The target was a jacalin-type lectin domain-containing protein from Centaurea solstitialis, possibly a single domain of it. The site lay across several β-strands and their adjoining loops, and the binder was a nanobody of 117 residues.

Target sequence: MQQHIKVRVPFTAYGIKWDEVGNSEIVQILISYGKSTINSIQFVYAEKYGVRLSKVFGEPSGFNFKPVSFDYPSERLTSVSGKYSSEGCGYPRLTTLTLCTNKRNYGPFGTFEGRTSHDFNYEFGARGFGGFHGSVWNKSICCIGVYFKPVDKLNPVKDEVD

Starting nanobody: QVQLVESGGGLVQPGGSLRLSCAASRSISSFIYMGWYRQAPGKERESVASHFSSGFTEYADSVKGRFTISRDNAKNTVYLQMNSLKPEDTAVYYCTTLGRSDPEESWGQGTQVTVSS

A model of the two together, with the target as the first chain:
């Protein structure tokens, strides 16, 4: 039995963890952000026969609220990237976020104008995204990571009718 | 705020048909998702049919082949055609939408469908 592969941040994550493993079918991502901060994120998933909203992670605030709406199911998340910085706070925290699909790029949300940052980039193959995980600290998104889907097609026998 | 008004419910015999309507107070092109859910007494609300703005549709296994979701952009209305109705389809049916450009989930007040002999 294969499990989703958790891609962890490259440092000890601050804050209260949240985990959306297995939620790969994204219809919409709701983001609020400011300068050098991602304040909140909420996901809208397609389920078999419906949609489901996640909890709101972080605390929505301010004047930059962006709904990122995908053309589901043909538009699929292909990469997640961004920056962490410890400048001025003493712990690594998410400062920018970019979401890319097979159709277009969204973001960057947030900006970073300091001297020191750590970039990340998680790239998915077709059908590779297996969900998000992360943490909240000080009312904002501190860390964000992803899961890769388990390899369920090593010896592919299609469930579909030919 | 979007208002959704369901109609078309009623009492019908097994094997019968009903067509539910969900009228929206603004253009349905502004939604990324429109769907029908149902809730029987004492049970959890369950998804019945989904229509995504891309044109993609999905149905619960229990209604597949019997129910069809569709929309009419000119009338700002989403429909659920329900054929070959069974007593197990008895429930309050709710229309729901999710906005494309704002973080808004909307629900109607529901319409009762009763299937009994």
């Amino acid at each position: 039995m294969q499990q989703h592969i958790k891609v962890r941040v490259p440092f000890t994550a601050y804050g209260i963890k949240w985990d959306e493993v297995g939620n790969s079918e994204i219809v919409q991502i709701l983001i609020s952000y400011g300068k050098s901060t991602i304040n909140s994120i909420q996901f809208v998933y397609a389920e078999k026969y419906g949609v489901r909203l996640s909890k709101v992670f972080g605390e929505p605030s301010g004047f930059n609220f962006k709904p990122v709406s995908f053309d589901y199911p043909s538009e699929r998340l292909t990469s997640v990237s961004g920056k962490y910085s410890s400048e001025g706070c003493g712990y690594p925290r998410l400062t920018t976020l970019t979401l890319c699909t097979n159709k277009r790029n969204y973001g960057p949300f947030g900006t970073f104008e300091g001297r020191t940052s750590h970039d990340f980039n998680y790239e998915f193959g077709a059908r590779g995204f297996g969900g998000f995980h992360g943490s909240v600290w000080n009312k904002s998104i501190c860390c964000i990571g992803v899961y890769f889907k388990p390899v369920d097609k090593l010896n592919p026998v299609k469930d579909e009718v030919d | 705020q979007v208002q959704l008004v369901e109609s078309g419910g009623g009492l019908v015999q097994p094997g019968g048909s009903l067509r539910l309507s969900c009228a929206a107070s603004r253009s349905i092109s502004s939604f990324i998702y429109m769907g029908w859910y149902r809730q029987a007494p004492g049970k959890e609300r369950e998804s019945v049919a989904s229509h995504f703005s891309s044109g993609f549709t999905e149905y619960a296994d229990s209604v597949k082949g019997r129910f069809t979701i569709s929309r009419d952009n000119a009338k700002n209305t989403v429909y659920l055609q329900m054929n070959s109705l069974k007593p197990e389809d008895t429930a309050v049916y709710y229309c729901t939408t999710l906005g494309r450009s704002d973080p808004e989930e909307s629900w109607g007040q529901g319409t009762q469908v009763t299937v009994s002999s």

Nothing here was measured: the structures were predicted, and every binding outcome was inferred from them. Numbering is sequential along each chain and follows no antibody scheme.

On the target, the strands offered Val27, Gln28, Val44, Val51 and Leu53, and the loops Tyr49, Tyr72 and Pro73. The nanobody met them with all three CDRs and part of its framework. A script chose the edits, making each variant from the best design so far, which we will call the template.

F52L + G99D was predicted to bind far worse. In the template, Phe52 of CDR2 sat against the target's Val27, Ala46, Val51 and Tyr72, while the backbone of Gly99 in CDR3 hydrogen-bonded to target Gln28. The variant could not be placed reliably. Leucine may have underfilled that hydrophobic patch, or aspartate may have strained the loop.

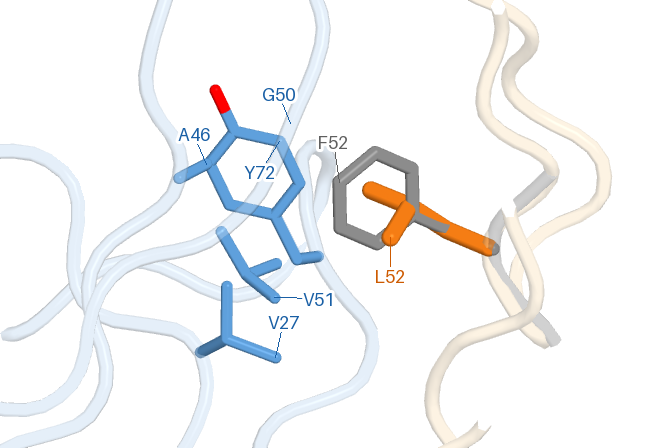
F52L laid onto the template's pose, with the old side chain gray, the new one orange, and target Val27, Ala46, Val51 and Tyr72 blue. Here and below, any dashes link polar atoms that lie close in one sampled model; a bond that most other predictions lack is treated as absent in the text.

With I32V + S50A, computed binding went down sharply. Ile32 of CDR1 had rested on target Val27 and Gln28, and the binder's Ser50 had hydrogen-bonded to the backbone of target Gly50. The edits removed a little bulk and a hydroxyl, but without a trustworthy pose neither loss could be singled out.

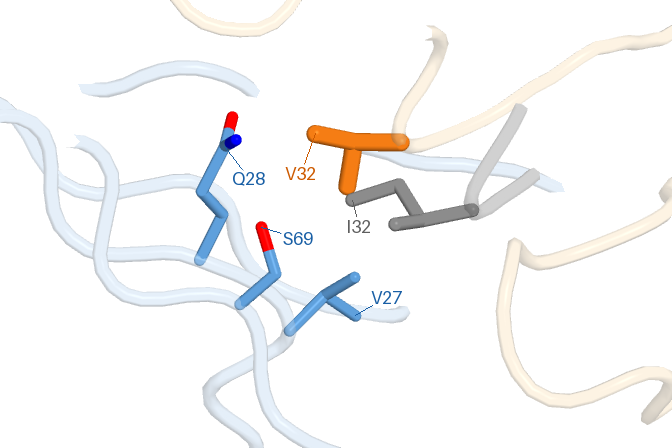
I32V beside target Val27, Gln28 and Ser69.

I32Y + F56L was predicted to destabilize the complex greatly. Phe56 of CDR2 had lain against target Tyr72 and Pro73, both natural partners for an aromatic ring. Leucine lacked that flat face, and tyrosine may have been too bulky beside target Val27 and Gln28, although the new geometry remained uncertain.

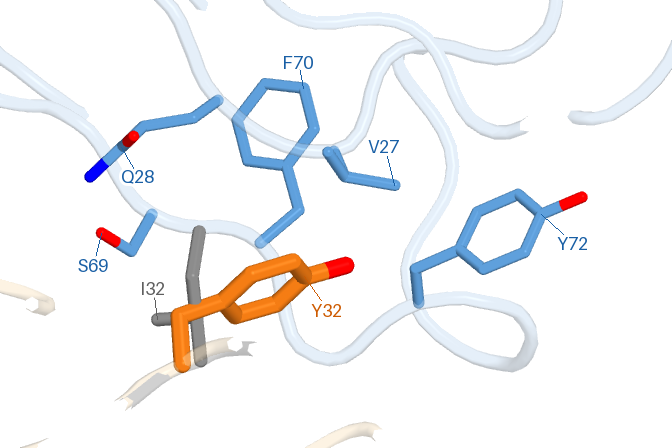
I32Y near target Val27, Gln28, Ser69, Phe70 and Tyr72.

Y59H + P103M was predicted to impair binding. The binder's Tyr59 had only grazed target Tyr49, whereas its Pro103 had leaned on target Leu30 and Phe65. No dependable pose emerged. A long methionine may have fitted this part of CDR3 poorly, but the histidine could also have contributed.

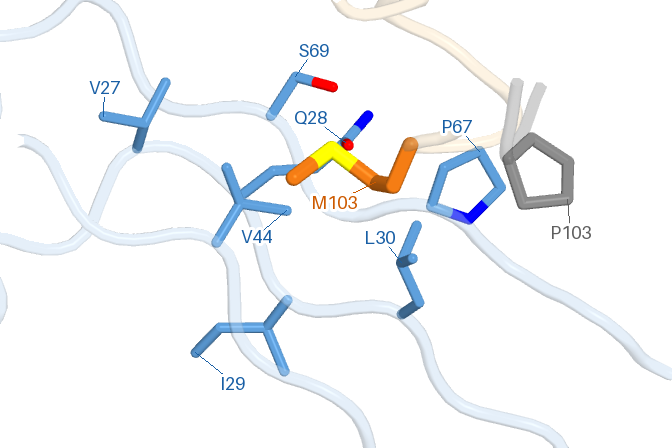
P103M overlaid on the template's pose, near target Gln28, Leu30, Val44 and Pro67.

Computed binding fell steeply for F56V + G99A. A short valine probably could not cover target Tyr72 and Pro73 as phenylalanine had, and alanine may have restricted the backbone that bonded to target Gln28. The model did not settle on an arrangement that could confirm either idea.

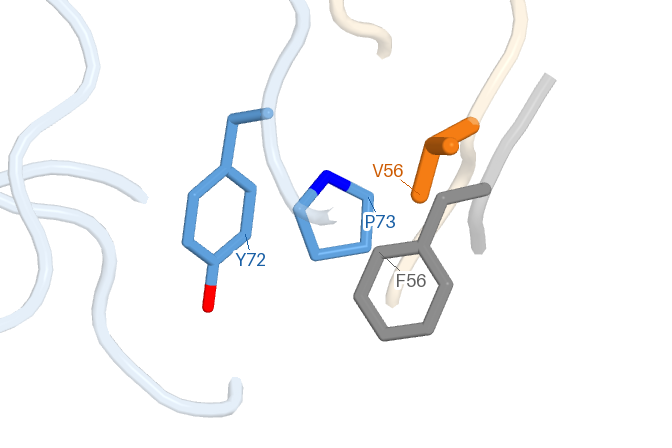
F56V next to target Tyr72 and Pro73.

The variant Y33W + D102E was predicted to bind worse. Tyr33 of CDR1 had covered target Gly50 and Val51, while Asp102 of CDR3 had scarcely reached target Gln28. The larger indole may have been awkward so close to the strand, though its contacts could not be read with confidence.

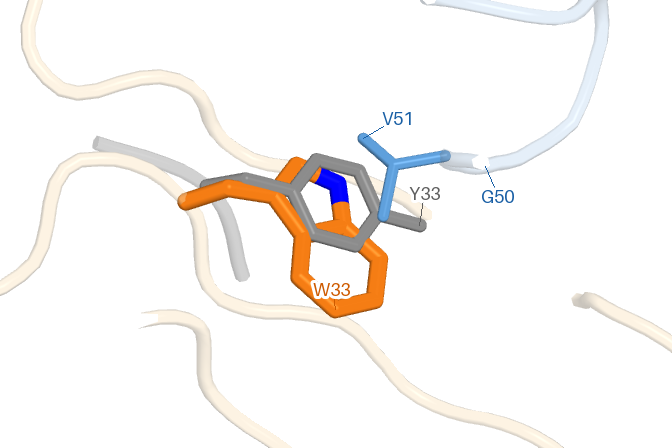
Y33W with target Gly50 and Val51.

S50D + S54N was predicted to impair binding severely. These CDR2 serines had hydrogen-bonded to the target's backbone, at Gly50 and Tyr72 respectively, and the variant had no clear docking position. Burying an aspartate near backbone carbonyls is generally costly, and the longer asparagine may have missed the serine's bonding geometry.

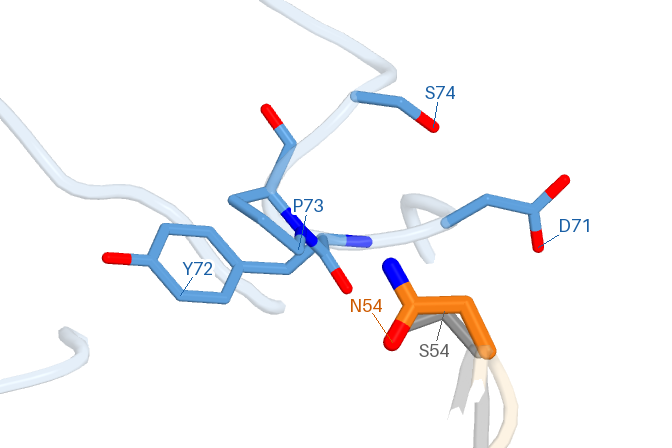
S54N laid onto the template's pose, beside target Asp71, Tyr72, Pro73 and Ser74.

For F52N + R100E, computed binding dropped a long way. A small polar amide replaced the ring on the target's hydrophobic patch around Val27 and Val51, a plausible cause. The binder's Arg100 had bonded to target Gln28 and Ser69 through its backbone, so with the new pose unresolved, the effect of reversing its charge was unclear.

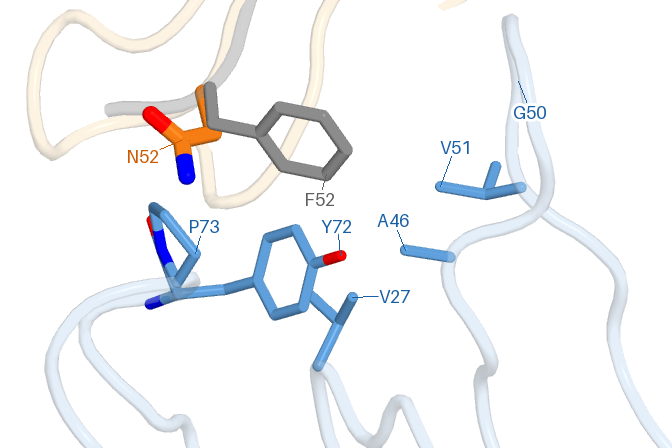
F52N overlaid on the template's pose, among target Val27, Ala46, Val51 and Tyr72.

Y33D + G99Q was predicted to bind much worse. Aspartate put a charge where a ring had covered target Gly50 and Val51, and glutamine added bulk where glycine had approached target Gln28. Either could have been why no convincing complex was found.

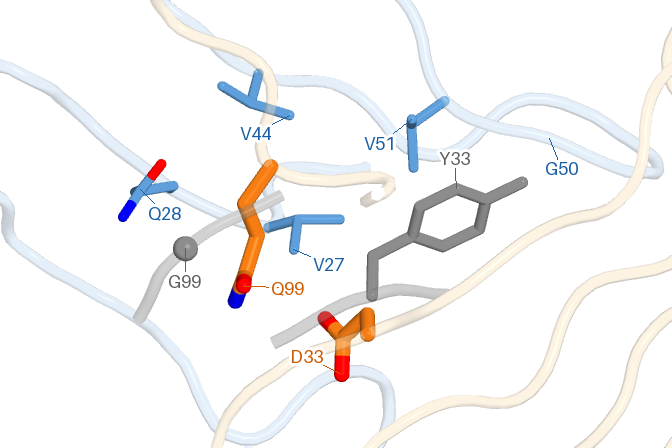
Y33D + G99Q laid onto the template's pose, with target Gln28, Val44, Gly50 and Val51.

S101F + E105L was predicted to improve binding greatly, and it became the template. In CDR3, Ser101 had only brushed target Pro67, whereas Phe101 lay against both Phe65 and Pro67 of the target. The binder's Glu105 had rested on target Leu53, and Leu105 now met target Val51. Matching nonpolar side chains to nonpolar surface probably helped, though the credit could not be divided. The gain came even though binder Ile32 left target Val27, and binder Ser50 and Asp61 lost hydrogen bonds to target Gly50 and Tyr49.

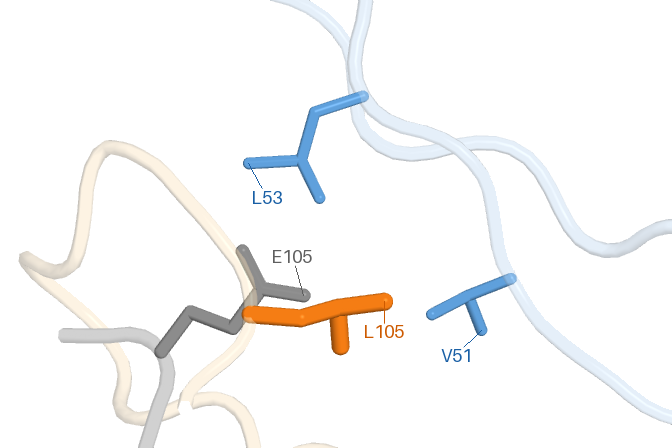
E105L beside target Val51 and Leu53.

Against this template, S54H + E58S was predicted to bind worse. The binder's Ser54 had touched target Asp71 and bonded to the backbone of target Tyr72. His54 kept the touch but bonded to Asp71 instead, perhaps a poorer exchange. Binder position 58 made only glancing contact before and after.

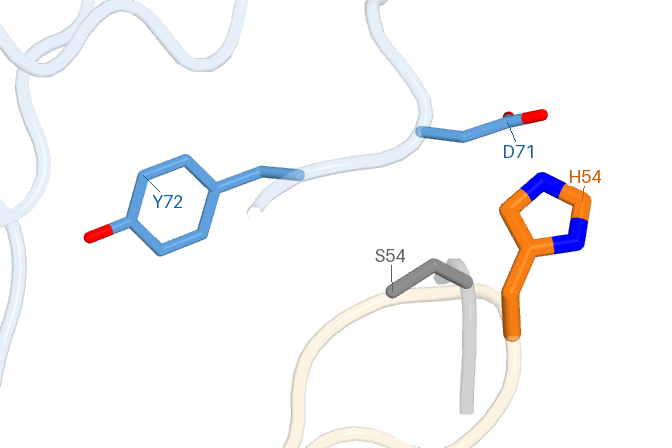
S54H with target Asp71 and Tyr72.

F56L + G99K sent computed binding far down. The ring facing target Tyr72 and Pro73 was gone again, and a long, charged lysine replaced a glycine that by now hardly touched target Gln28. No reliable pose was obtained, but if the glycine mattered, it was probably for its size or flexibility.

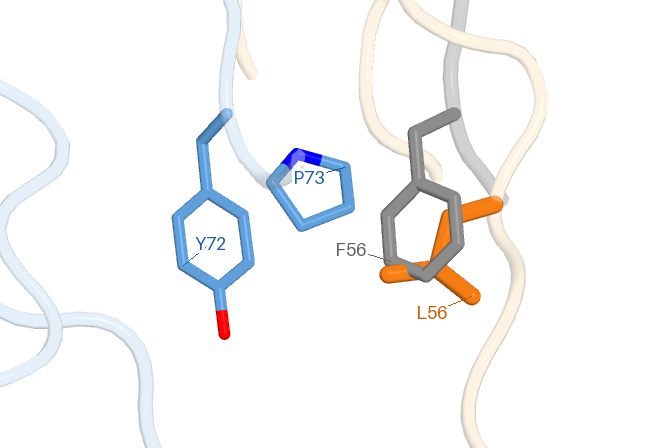
F56L next to target Tyr72 and Pro73.

F52W + P103G was predicted to stabilize the complex, and both edits were carried forward. The binder's Trp52 met the same target residues as phenylalanine had, Val27, Ala46, Val51 and Tyr72, and may have covered them more fully. Binder position 103 stayed at the fringe, where glycine perhaps let CDR3 relax. Elsewhere, binder Ile32 reached target Ser69, and binder Tyr37 and Ser50 regained bonds to the target backbone at Val51 and Gly50, while binder Phe101 slipped off target Pro67.

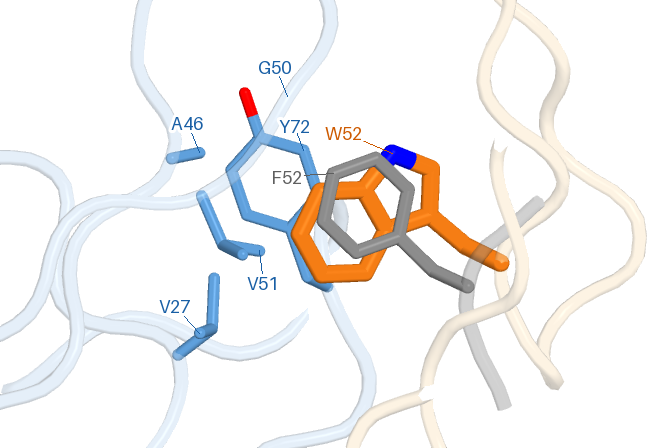
F52W among target Val27, Ala46, Gly50, Val51 and Tyr72.

With F56Y + D102S, computed binding went down. The binder's Tyr56 still lay on target Tyr72 and Pro73, and its residue 102 remained peripheral, so the local contacts did not explain the result. One possible clue was that binder Ser50 lost its bond to target Gly50, though an improved variant had lost that too.

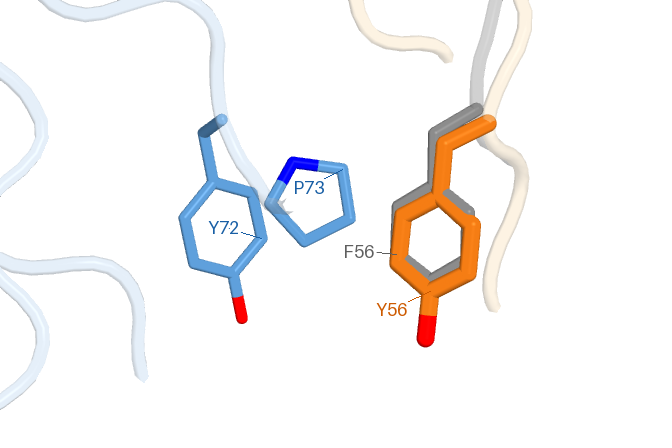
F56Y beside target Tyr72 and Pro73.

I32L + L98F was predicted to destabilize the complex strongly. Binder Ile32 had fitted against target Gln28 and Ser69, and binder Leu98 against target Val44. Both edits preserved hydrophobic character, which suggested a problem of shape, but the variant's placement was too uncertain to show where.

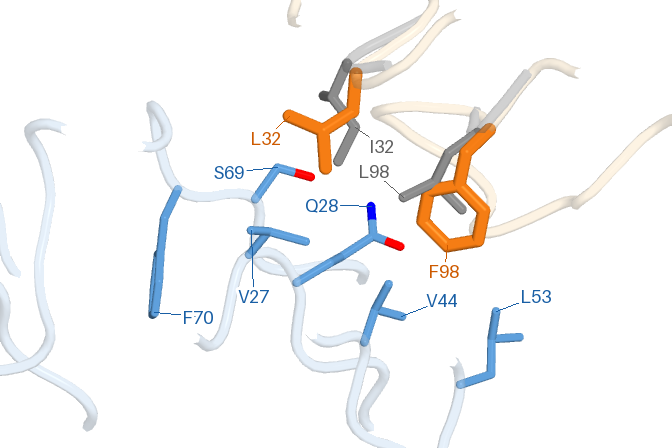
I32L + L98F near target Val27, Gln28, Val44, Leu53 and Ser69.

S54T + E58K was predicted to bind better and took over as the template. The binder's Thr54 kept the hydrogen bond to the backbone of target Tyr72 and added packing against target Asp71 and Tyr72, plausibly through its extra methyl group. Binder Lys58 lay on target Tyr49, as the glutamate had by then, so any benefit of its charge was not evident. Binder Tyr37 also settled against target Gly50, while binder Ser50 lost its bonds to the target backbone at Tyr49 and Gly50.

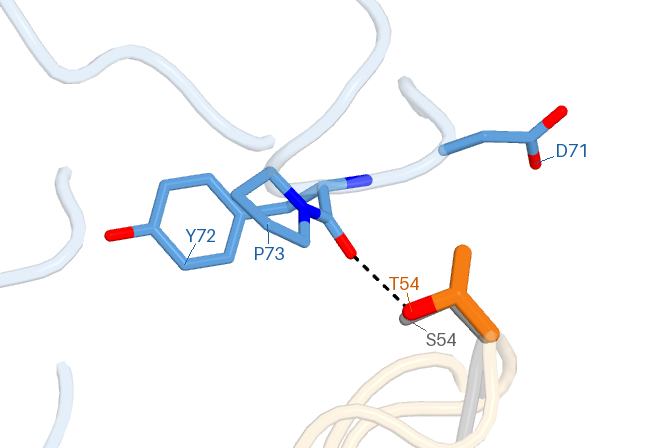
S54T with target Asp71, Tyr72 and Pro73.

L98Y + G103L was predicted to impair binding heavily. The binder's Tyr98 retained leucine's contacts with target Gln28 and Val44 and even added a hydrogen bond to that glutamine, while its Leu103 stayed marginal. But the pose shifted, pulling binder Ile32 off target Gln28 and Ser69, and binder Tyr37 off target Gly50. The added bulk seemed to cost more across the interface than the new bond returned.

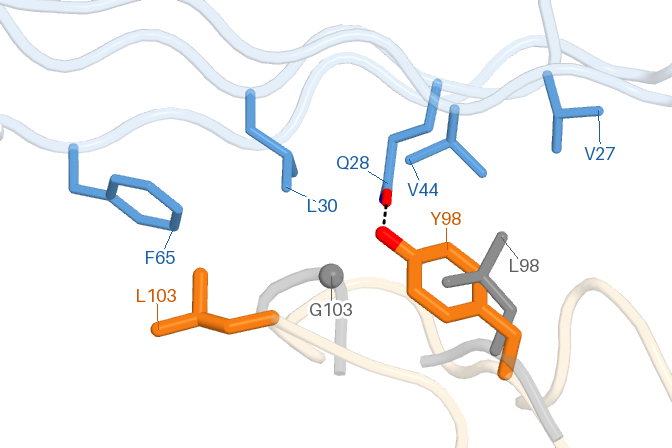
L98Y + G103L near target Val27, Gln28, Leu30, Val44 and Phe65.

The best design overall therefore carried F52W + S54T + E58K + S101F + P103G + E105L. It was predicted to bind far better than the starting nanobody, with a confidently modelled interface.

Final nanobody: QVQLVESGGGLVQPGGSLRLSCAASRSISSFIYMGWYRQAPGKERESVASHWSTGFTKYADSVKGRFTISRDNAKNTVYLQMNSLKPEDTAVYYCTTLGRFDGELSWGQGTQVTVSS

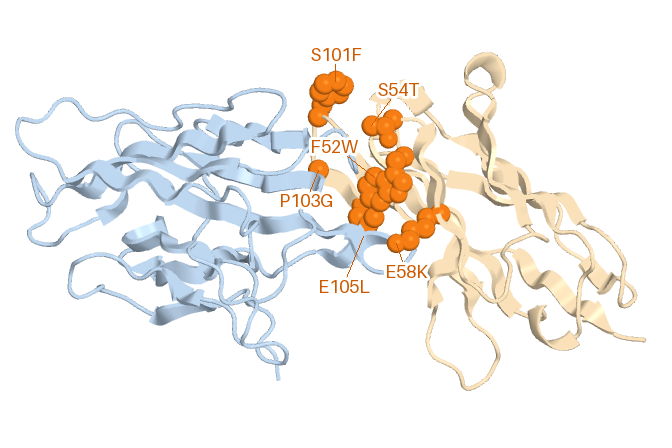
The whole final complex, with the target pale blue, the binder pale orange and the side chains that differ from the start as orange spheres.

So what did this target want from a binder? Since the edits came in pairs, each preference remained an inference. In CDR2, the predictions favored a large aromatic at 52 over target Val27, Ala46, Val51 and Tyr72, a small hydroxyl-bearing threonine at 54 for the backbone of target Tyr72, and phenylalanine at 56 against target Tyr72 and Pro73. In CDR3, they favored leucine at 98 on target Gln28 and Val44, glycine at 99 and 103, and the nonpolar pair Phe101 and Leu105, of which the leucine ended up with the clearer contacts, on target Val51 and Leu53. Around these, the binder's Ile32 held target Gln28 and Ser69, while its Tyr33, Tyr37, Ser47, Lys58 and Ala60 lined the target stretch from Tyr49 to Val51.

The predictions went against variants that removed the binder's rings at 33, 52 or 56, reshaped its Ile32, gave position 99 a side chain, or put an aromatic at 98. On the whole they favored close nonpolar packing, supported by hydrogen bonds involving the backbone, with no added bulk that would push the rest of the nanobody out of place.